The antibody covers a face of its target, a PEGA domain-containing protein from Myroides, made mostly of β-strands and bordered by loops and a little helix. Lysines and an arginine give much of this surface a positive charge, and beside them lies a hydrophobic patch.

Target sequence: MAQLIVRRKKAVVDRNRNYSVFLDGDKIALIPNGEELTFNINAGKHIISAKVDWNSSNAIVFEVQENDIIHFTLSTANPFSAIYYTLVKPNKYLKFKLHSITK

Starting antibody Fv: VH: QVQLVQSGAEVKKPGASVKVSCKASGYTFTDHDMNWVRQATGQGLEWMGWMEPDDGYAGYAQKFQGRVTMTRNTSISTAYMELSSLRSEDTAVYYCARELGPGGSYSIFAMDVWGQGTTVTVSS VL: QSVLTQPPSVSAAPGQKVTISCSGSSSIFDINEFYWYQQLPGTAPKLLIYSNDERPSGIPDRFSGSKSGTSATLGITGLQTGDEADYYCGTPDSLSGEGAVFGGGTKLTVL

Folding the sequences together gives this model.
């Protein structure tokens, strides 16, 4: 098994809303503002994304080996551009970025 | 004008450390992630890591894990990259680069504004 | 070892069109967005294209980008001698445990 850590960056936007985290197409959690969640995952290739309503993040394909710890940061778009993303770029409302992999 | 101005050239001996500064102006420093990229003479671009200026969280390329630290001082809009245990193969130009930020379409790790570069020479 | 492969050099005459390719694995190209940089001699890189085909403000429309299959392409029309530079593609690459990766670069010569 490997570990997946998802940190939702603390923000004013959506502060009282949870984001849905998806791994390999399956919803694995709701993540509150400013929280960090840890999951045990199988070694191999995975794809991670997030959603809130019909808005979503970029997807990230990654690969982990046994006992790896992979850490992602999940954040929101700029609050002044939230309406733009909802109407024009809903798949870029949320942002995932690799933070680190620990072996 | 959006601008990144880096500290001057450095000459170091093997085993030493170097700290390069990158002063931002013309934009809200905390709105854009900061990346560091290096380039050895006649070589391509090599990504070193990134840093979130608002909270100081940083992620490093595996090659530099344990030798690099990326920090900032938000009161003076300045990012720093420190590389320790220097070797001759660390001789390169080091760039800070602002990641494309809010407004329009973001592209993670796309860098729209670059510093002028800081030459670090490591020689015996 | 480089995830992204670019030709080492390309050349064309002034006024002509040139394309520069950037290829890699299908898993990177399916979901990742690509960006392109121009590096003039002795200068820092300059962003030409992001999100596969978008230009930052100030980049003329004779620079274009596209992505198809396992290849990203930078197109340059109306070549000028001032376009002589190194060109780098880049993309996020969490498969390798890195944030960003760059191609090896392509030297454009305008003859």
């Amino acid at each position: 098994m490997a570990q997946l850590i998802v940190r939702r960056k603390k923000a004013v936007v959506d502060r009282n809303r949870n984001y849905s985290v998806f791994l390999d197409g399956d919803k694995i959690a709701l993540i509150p503002n400013g929280e960090e969640l840890t999951f045990n995952i199988n070694a191999g290739k995975h794809i991670i994304s997030a959603k809130v309503d019909w808005n979503s993040s970029n997807a990230i394909v990654f690969e982990v080996q046994e006992n790896d710890i992979i850490h992602f940061t999940l954040s929101t778009a700029n609050p002044f551009s939230a309406i733009y993303y909802t109407l024009v770029k809903p798949n870029k409302y949320l942002k995932f970025k690799l933070h680190s992999i620990t072996k | 004008q959006v601008q990144l101005v880096q500290s001057g050239a450095e000459v170091k001996k093997p085993g030493a450390s170097v700290k390069v500064s990158c002063k931002a102006s013309g934009y809200t420093f905390t709105d854009h992630d900061m990346n560091w990229v290096r380039q050895a003479t006649g070589q391509g671009l090599e990504w070193m890591g990134w840093m979130e200026p608002d909270d100081g969280y940083a992620g490093y390329a595996q090659k530099f894990q344990g030798r690099v630290t990326m920090t900032r001082n938000t009161s003076i809009s300045t990012a720093y990259m420190e590389l320790s245990s220097l070797r001759s193969e660390d001789t390169a130009v080091y760039y800070c680069a602002r990641e494309l930020g809010p407004g329009g379409s973001y592209s993670i790790f796309a860098m729209d504004v670059w510093g002028q570069g800081t030459t670090v020479t490591v020689s015996s | 070892q480089s995830v992204l492969t670019q030709p080492p050099s390309v050349s064309a005459a002034p006024g002509q069109k040139v394309t520069i390719s950037c290829s890699g694995s299908s898993s990177i190209f399916d979901i990742n967005e690509f960006y392109w940089y121009q590096q003039l001699p002795g200068t820092a890189p300059k962003l030409l294209i992001y999100s596969n085909d978008e230009r930052p403000s100030g980049i003329p429309d004779r620079f274009s980008g596209s992505k198809s299959g396992t290849s990203a392409t930078l197109g340059i029309t109306g070549l000028q001698t001032g376009d002589e530079a190194d060109y780098y593609c880049g993309t996020p690459d969490s498969l390798s445990g890195e944030g960003a990766v760059f191609g090896g670069g392509t030297k454009l010569t305008v003859l």

All structures and outcomes here are computed predictions, judged at the binding interface rather than measured. Numbering is sequential along each chain, not by an antibody scheme.

The first trial changes heavy-chain Pro102 to Val and Ser105 to Phe, and light-chain Ile31 to Phe and Ser94 to Tyr. On the target, the proline rests on Asn78, the heavy-chain serine hydrogen-bonds to Lys92, the isoleucine touches Ile47, Ala59 and Val61, and the light-chain serine skims the hydrophobic patch. Predicted binding is reduced. The tyrosine meets target Ile60, Phe62 and Leu98, but the serine's bond to Lys92 goes and packing on Asn78 and Ala59 fades. No single mutation can be blamed.

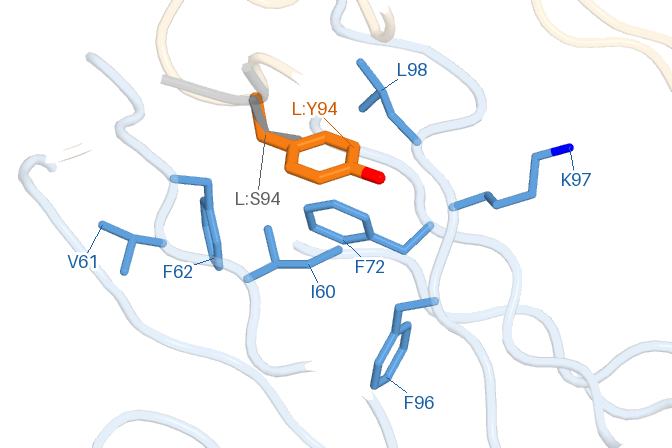
Light-chain Ser94 to Tyr, with the old side chain gray, the new one orange, and target residues including Ile60, Phe62 and Leu98 blue. These views use one predicted model apiece and draw its polar contacts as dashes; the text counts only contacts that most of the models share.

Next come heavy-chain Glu52 to Lys and light-chain Leu95 to Gly. The glutamate forms salt bridges with target Arg7 and Lys9, and the leucine lies against target Val61 and Phe62. Given these mutations, the model expects greatly diminished binding and cannot place the antibody reliably. Charge repulsion and lost hydrophobic contact could both contribute.

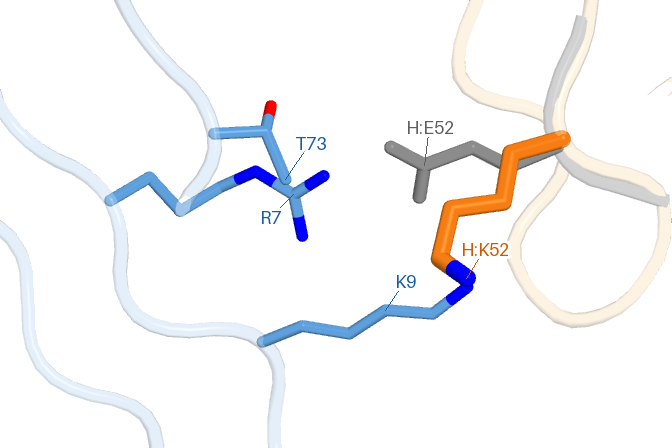
Heavy-chain Glu52 to Lys, laid onto the earlier pose beside target Arg7, Lys9 and Thr73.

Heavy-chain Pro102 to Gly removes the ring that rests on target Asn78. The binder is predicted to hold on about as tightly as the working design, still the starting sequence. The glycine grazes target Ser81, and heavy-chain Gly104 loses its backbone hydrogen bond to target Tyr85. Neither ring nor bond seems essential, though the mutation is not kept.

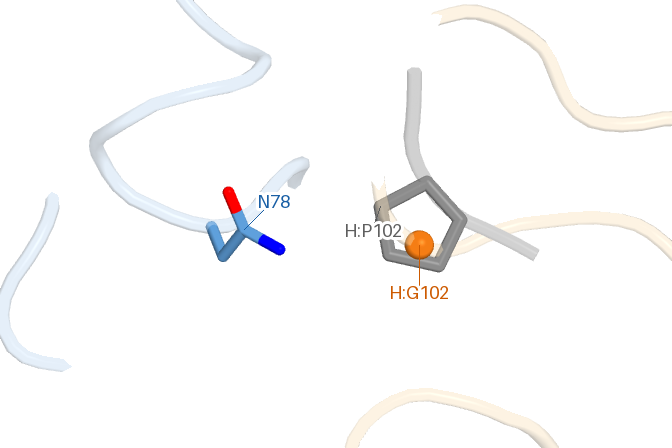
Heavy-chain Pro102 to Gly beside target Asn78.

Heavy-chain Tyr57 to Phe and Gly59 to Phe alter a ring lying on target Arg7 and a glycine just reaching target His99. The model expects binding to fall sharply, and no dependable pose emerges. A phenyl ring may not fit where the glycine sits, although the missing tyrosine hydroxyl could also matter.

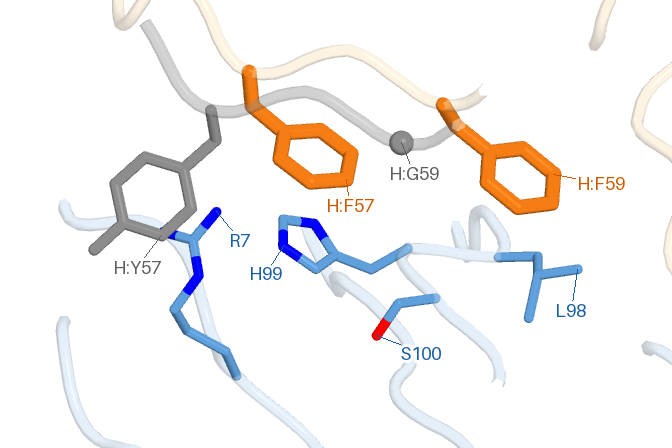
Heavy-chain Tyr57 to Phe and Gly59 to Phe near target Arg7, Leu98 and His99.

Heavy-chain Gly104 to Ser and Ser105 to Ala change residues that hydrogen-bond to target Tyr85 and Lys92, respectively. The variant's predicted binding ranks alongside that of the working design, which stays. The new serine keeps the backbone bond and the alanine leans on target Lys89, so the hydroxyl at heavy-chain position 105 appears dispensable here.

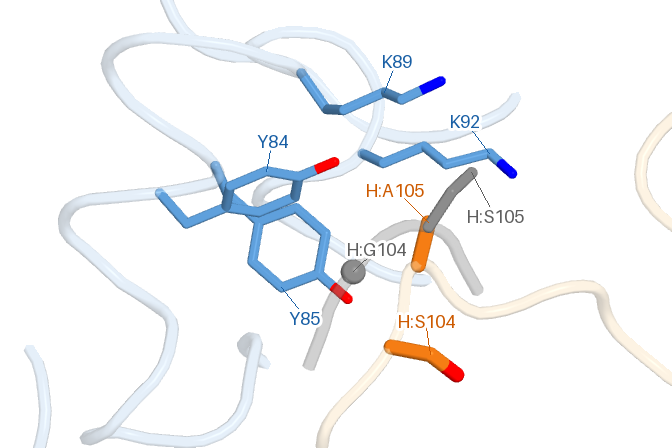
Heavy-chain Gly104 to Ser and Ser105 to Ala near target Tyr85, Lys89 and Lys92.

Light-chain Pro92 to Glu changes a CDR-L3 residue with no consistent target contact. Predicted binding improves, and this becomes the working design. The glutamate only brushes target Ile60, so direct contacts do not explain the gain. Removing the proline may let the loop settle differently.

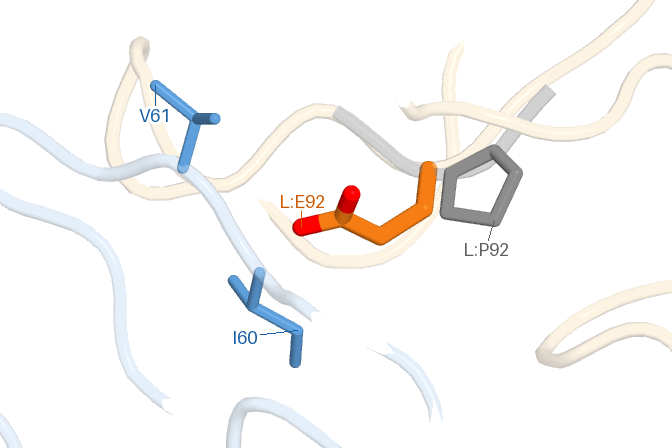
Light-chain Pro92 to Glu near target Ile60 and Val61.

Heavy-chain Ser105 to Phe is then paired with heavy-chain Met111 to Leu. The serine now touches target Lys89 as well as bonding to Lys92, while the methionine stays out of contact. The model expects diminished binding. The phenylalanine merely grazes target Tyr84 and Tyr85, perhaps a poor exchange for the serine's contacts, though the leucine could act indirectly.

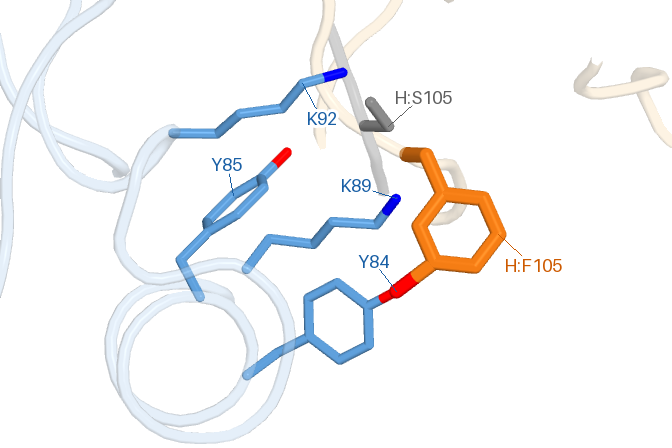
Heavy-chain Ser105 to Phe among target Tyr84, Tyr85, Lys89 and Lys92.

Heavy-chain Glu52 to His, on its own, replaces a partner of target Arg7 and Lys9. The binder is predicted to hold on far more loosely than the working design, with no trustworthy pose. Histidine is mostly neutral and cannot reproduce those salt bridges. Together with the lysine variant, this suggests the site needs a negative charge.

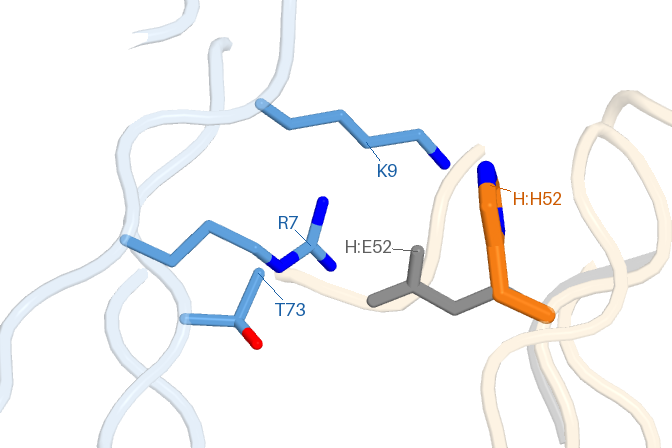
Heavy-chain Glu52 to His, laid onto the earlier pose beside target Arg7, Lys9 and Thr73.

The next trial combines heavy-chain Asp54 to Asn, Gly104 to Thr and Ser105 to Lys with light-chain Gly97 to Arg. On the target, the aspartate pairs with Lys9, the heavy-chain glycine bonds to Tyr85, the serine meets Lys89 and Lys92, and the light-chain glycine skims Leu98 and Ile101. The model expects binding to fall steeply. The arginine finds a salt bridge to target Asp68, but the asparagine lets go of target Lys9. Removing an acid while adding two bases probably suits this positive surface poorly.

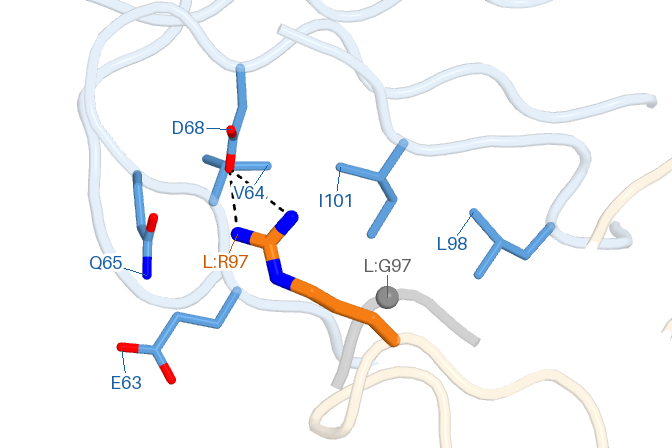
Light-chain Gly97 to Arg near target Asp68, Leu98 and Ile101.

Heavy-chain Asp33 to Asn and Gly59 to Asp change a salt-bridge partner of target Lys97 and the glycine beside target His99. Predicted binding ranks far below that of the working design, and the pose is uncertain. Losing the salt bridge is a plausible cause, but so is crowding at the glycine, since both variants with a side chain there fare badly.

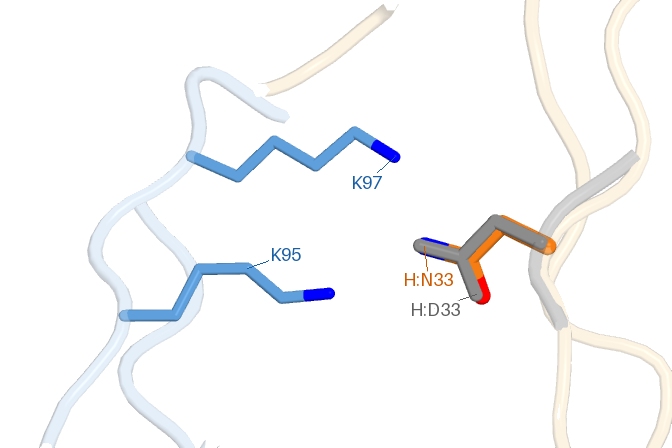
Heavy-chain Asp33 to Asn, laid onto the earlier pose beside target Lys95 and Lys97.

Light-chain Gly97 to Tyr puts a ring where the glycine skims target Leu98 and Ile101. Predicted binding is reduced. The tyrosine lies against target Ile101 and Lys103 and hydrogen-bonds to the latter, but heavy-chain Ser105 and Tyr106 lose hydrogen bonds to target Lys92 and Asn58. Such distant losses may outweigh the gains, although new salt bridges to target Lys95 make the balance hard to read.

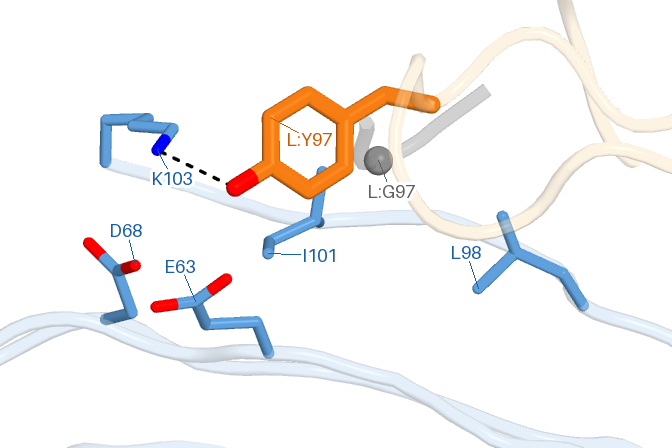
Light-chain Gly97 to Tyr near target Glu63, Ile101 and Lys103.

Light-chain Leu95 to Phe and Gly99 to Trp enlarge a leucine seated on target Lys45, Val61 and Phe62 and a glycine close to target Leu98. The model expects greatly diminished binding and finds no convincing pose. Two large rings may be more than this loop can fit against the strands.

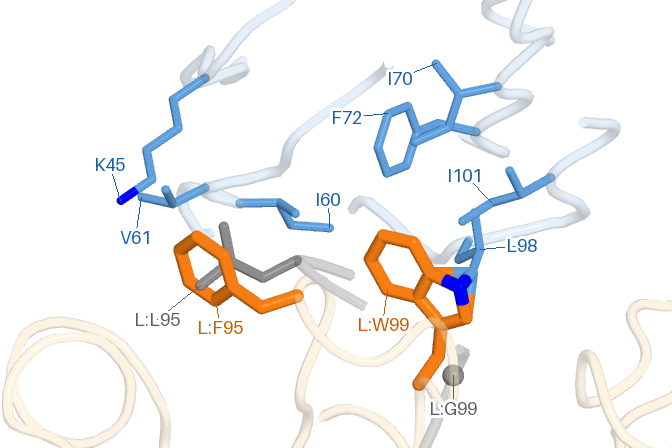
Light-chain Leu95 to Phe and Gly99 to Trp near target Lys45, Val61 and Leu98.

Heavy-chain Tyr57 to Trp comes with light-chain Gly99 to Met, again beside target Leu98. The tyrosine touches target Arg7, His71 and His99, hydrogen-bonding to His71. The binder is predicted to hold on more loosely than the working design. Both new side chains pack against the same neighbours, but the His71 bond disappears, as do hydrogen bonds from heavy-chain Trp50 and Ala58 to target Leu98 and His99. The added bulk may push CDR-H2 off that strand.

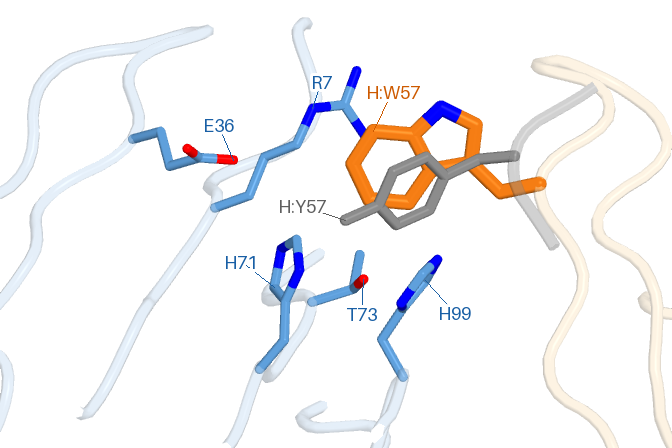
Heavy-chain Tyr57 to Trp among target Arg7, His71 and His99.

Heavy-chain Pro102 to Val, Ser105 to Phe and Ile108 to Pro are tried with light-chain Ser94 to Tyr. In order, the old residues touch target Asn78, Lys89 and Lys92, Lys95, and Phe62 and Leu98. The model expects binding to fall. The phenylalanine now lies toward target Ser75, Thr76 and Ala77, while heavy-chain Gly104 and Tyr106 lose hydrogen bonds to target Tyr85 and Asn58. This suggests a rearranged CDR-H3, without singling out one mutation.

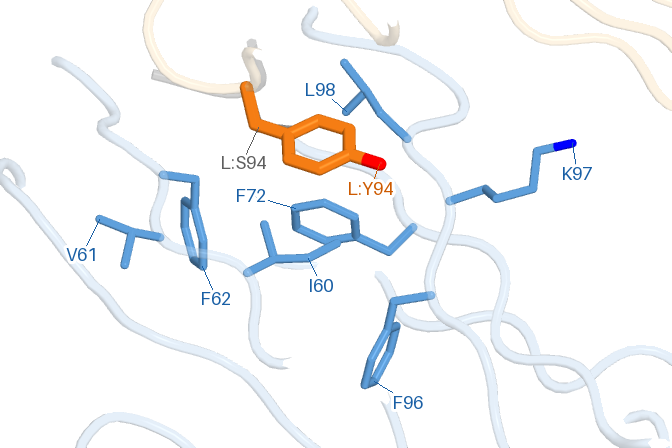
Light-chain Ser94 to Tyr near target Ile60, Phe72 and Leu98.

Another trial joins heavy-chain Asp55 to Gln and Ala58 to Thr with light-chain Ser96 to Arg and Gly97 to Tyr. On the target, the aspartate pairs with Arg7, the alanine's backbone bonds to His99 and the glycine skims Leu98 and Ile101; the serine has no regular partner. Predicted binding ranks above that of the working design, and all four are carried forward.

The glutamine rests on target Lys9, the threonine keeps the backbone bond, and the arginine makes no lasting contact. The tyrosine nestles among target Ile70, Leu98, Ile101 and Lys103, hydrogen-bonding to Lys103 and the Glu63 backbone. Heavy-chain Asp31 and Asp33 also pick up target Asn78 and Lys95, though the salt bridges to target Arg7 are lost. Since the tyrosine alone is unfavourable, its companions either help it seat or supply the gain themselves.

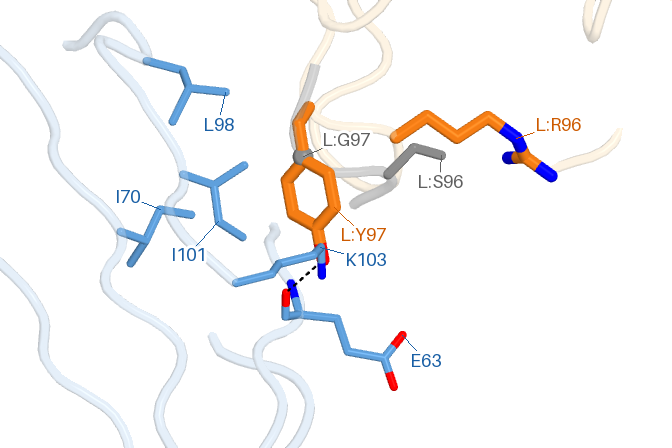
Light-chain Gly97 to Tyr and Ser96 to Arg with target Glu63, Ile70, Ile101 and Lys103.

Heavy-chain Gly101 to Asp changes a residue whose backbone now hydrogen-bonds to target Tyr85. Predicted binding is essentially unchanged, and the working design stays. The aspartate also bonds to that tyrosine. Heavy-chain Ser105 gains a backbone bond to target Lys92 while heavy-chain Tyr106 and light-chain Ser51 lose their bonds to it, apparently an even trade.

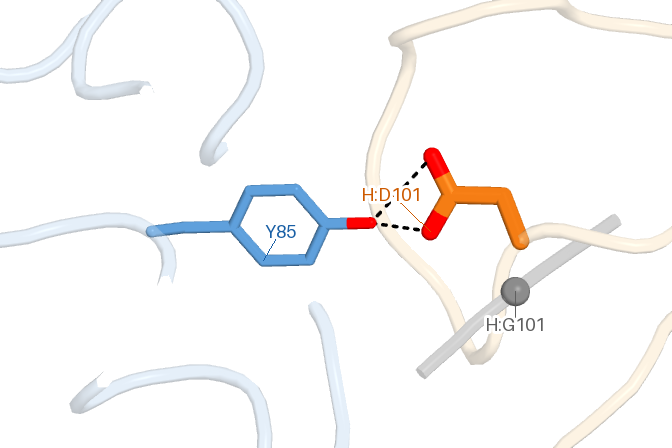
Heavy-chain Gly101 to Asp beside target Tyr85.

Heavy-chain Gly101 to Asp is tried again, with the adjacent Leu100 to Pro. The glycine bonds to target Tyr85, whereas the leucine has no steady contact. Given this pair, the model expects improved binding, and both are kept. The contacts shift much as with the aspartate alone, and heavy-chain Pro102 adds a backbone-to-backbone hydrogen bond with target Asn78. The new proline makes the difference without engaging the target, perhaps by stiffening CDR-H3 in a suitable shape. Whether it needs the aspartate is untested.

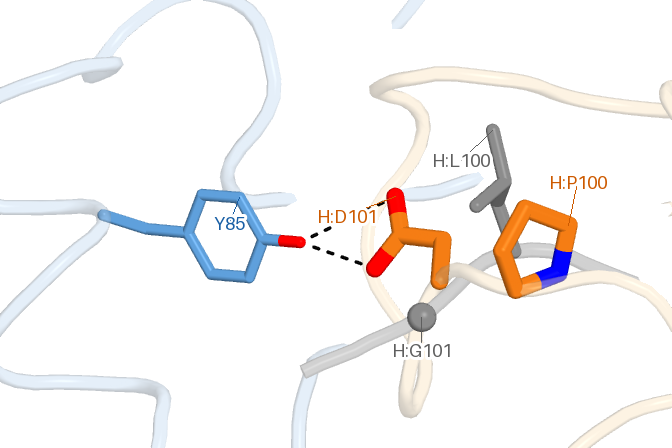
Heavy-chain Leu100 to Pro and Gly101 to Asp with target Tyr85.

This is the best design overall, predicted to bind far better than the start through a confidently modelled interface. It carries heavy-chain Asp55 to Gln, Ala58 to Thr, Leu100 to Pro and Gly101 to Asp, and light-chain Pro92 to Glu, Ser96 to Arg and Gly97 to Tyr.

Final sequence: VH: QVQLVQSGAEVKKPGASVKVSCKASGYTFTDHDMNWVRQATGQGLEWMGWMEPDQGYTGYAQKFQGRVTMTRNTSISTAYMELSSLRSEDTAVYYCAREPDPGGSYSIFAMDVWGQGTTVTVSS VL: QSVLTQPPSVSAAPGQKVTISCSGSSSIFDINEFYWYQQLPGTAPKLLIYSNDERPSGIPDRFSGSKSGTSATLGITGLQTGDEADYYCGTEDSLRYEGAVFGGGTKLTVL

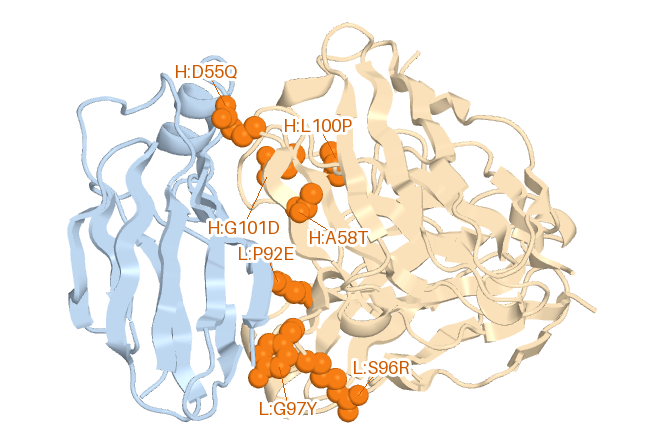
The whole final complex, with the target pale blue, the binder pale orange and the side chains that differ from the start as orange spheres.

The predictions favour a binder that meets this target's lysines with acids: heavy-chain Glu52 and Asp54 at target Lys9, heavy-chain Asp33 and Glu99 at target Lys97, and light-chain Glu33 at target Lys92. The evidence is cleanest for Glu52, while the acid at heavy-chain position 55 appears replaceable. Hydrophobic side chains complete the modelled interface, with heavy-chain Trp50, Ile108 and Phe109 around target Lys97, heavy-chain Tyr106 on target Tyr85, and light-chain Leu95 on target Val61 and Phe62. Light-chain Tyr97 reaches target Ile101 but is favoured only alongside its accompanying mutations. Residues that may shape the loops, light-chain Glu92 and heavy-chain Pro100, also count despite little or no contact. The predictions argue against removing the acids that face lysines and, on the weaker evidence of combined mutations, against added bulk at heavy-chain positions 59 and 105 or light-chain positions 94 and 99, where glycine or serine fares better.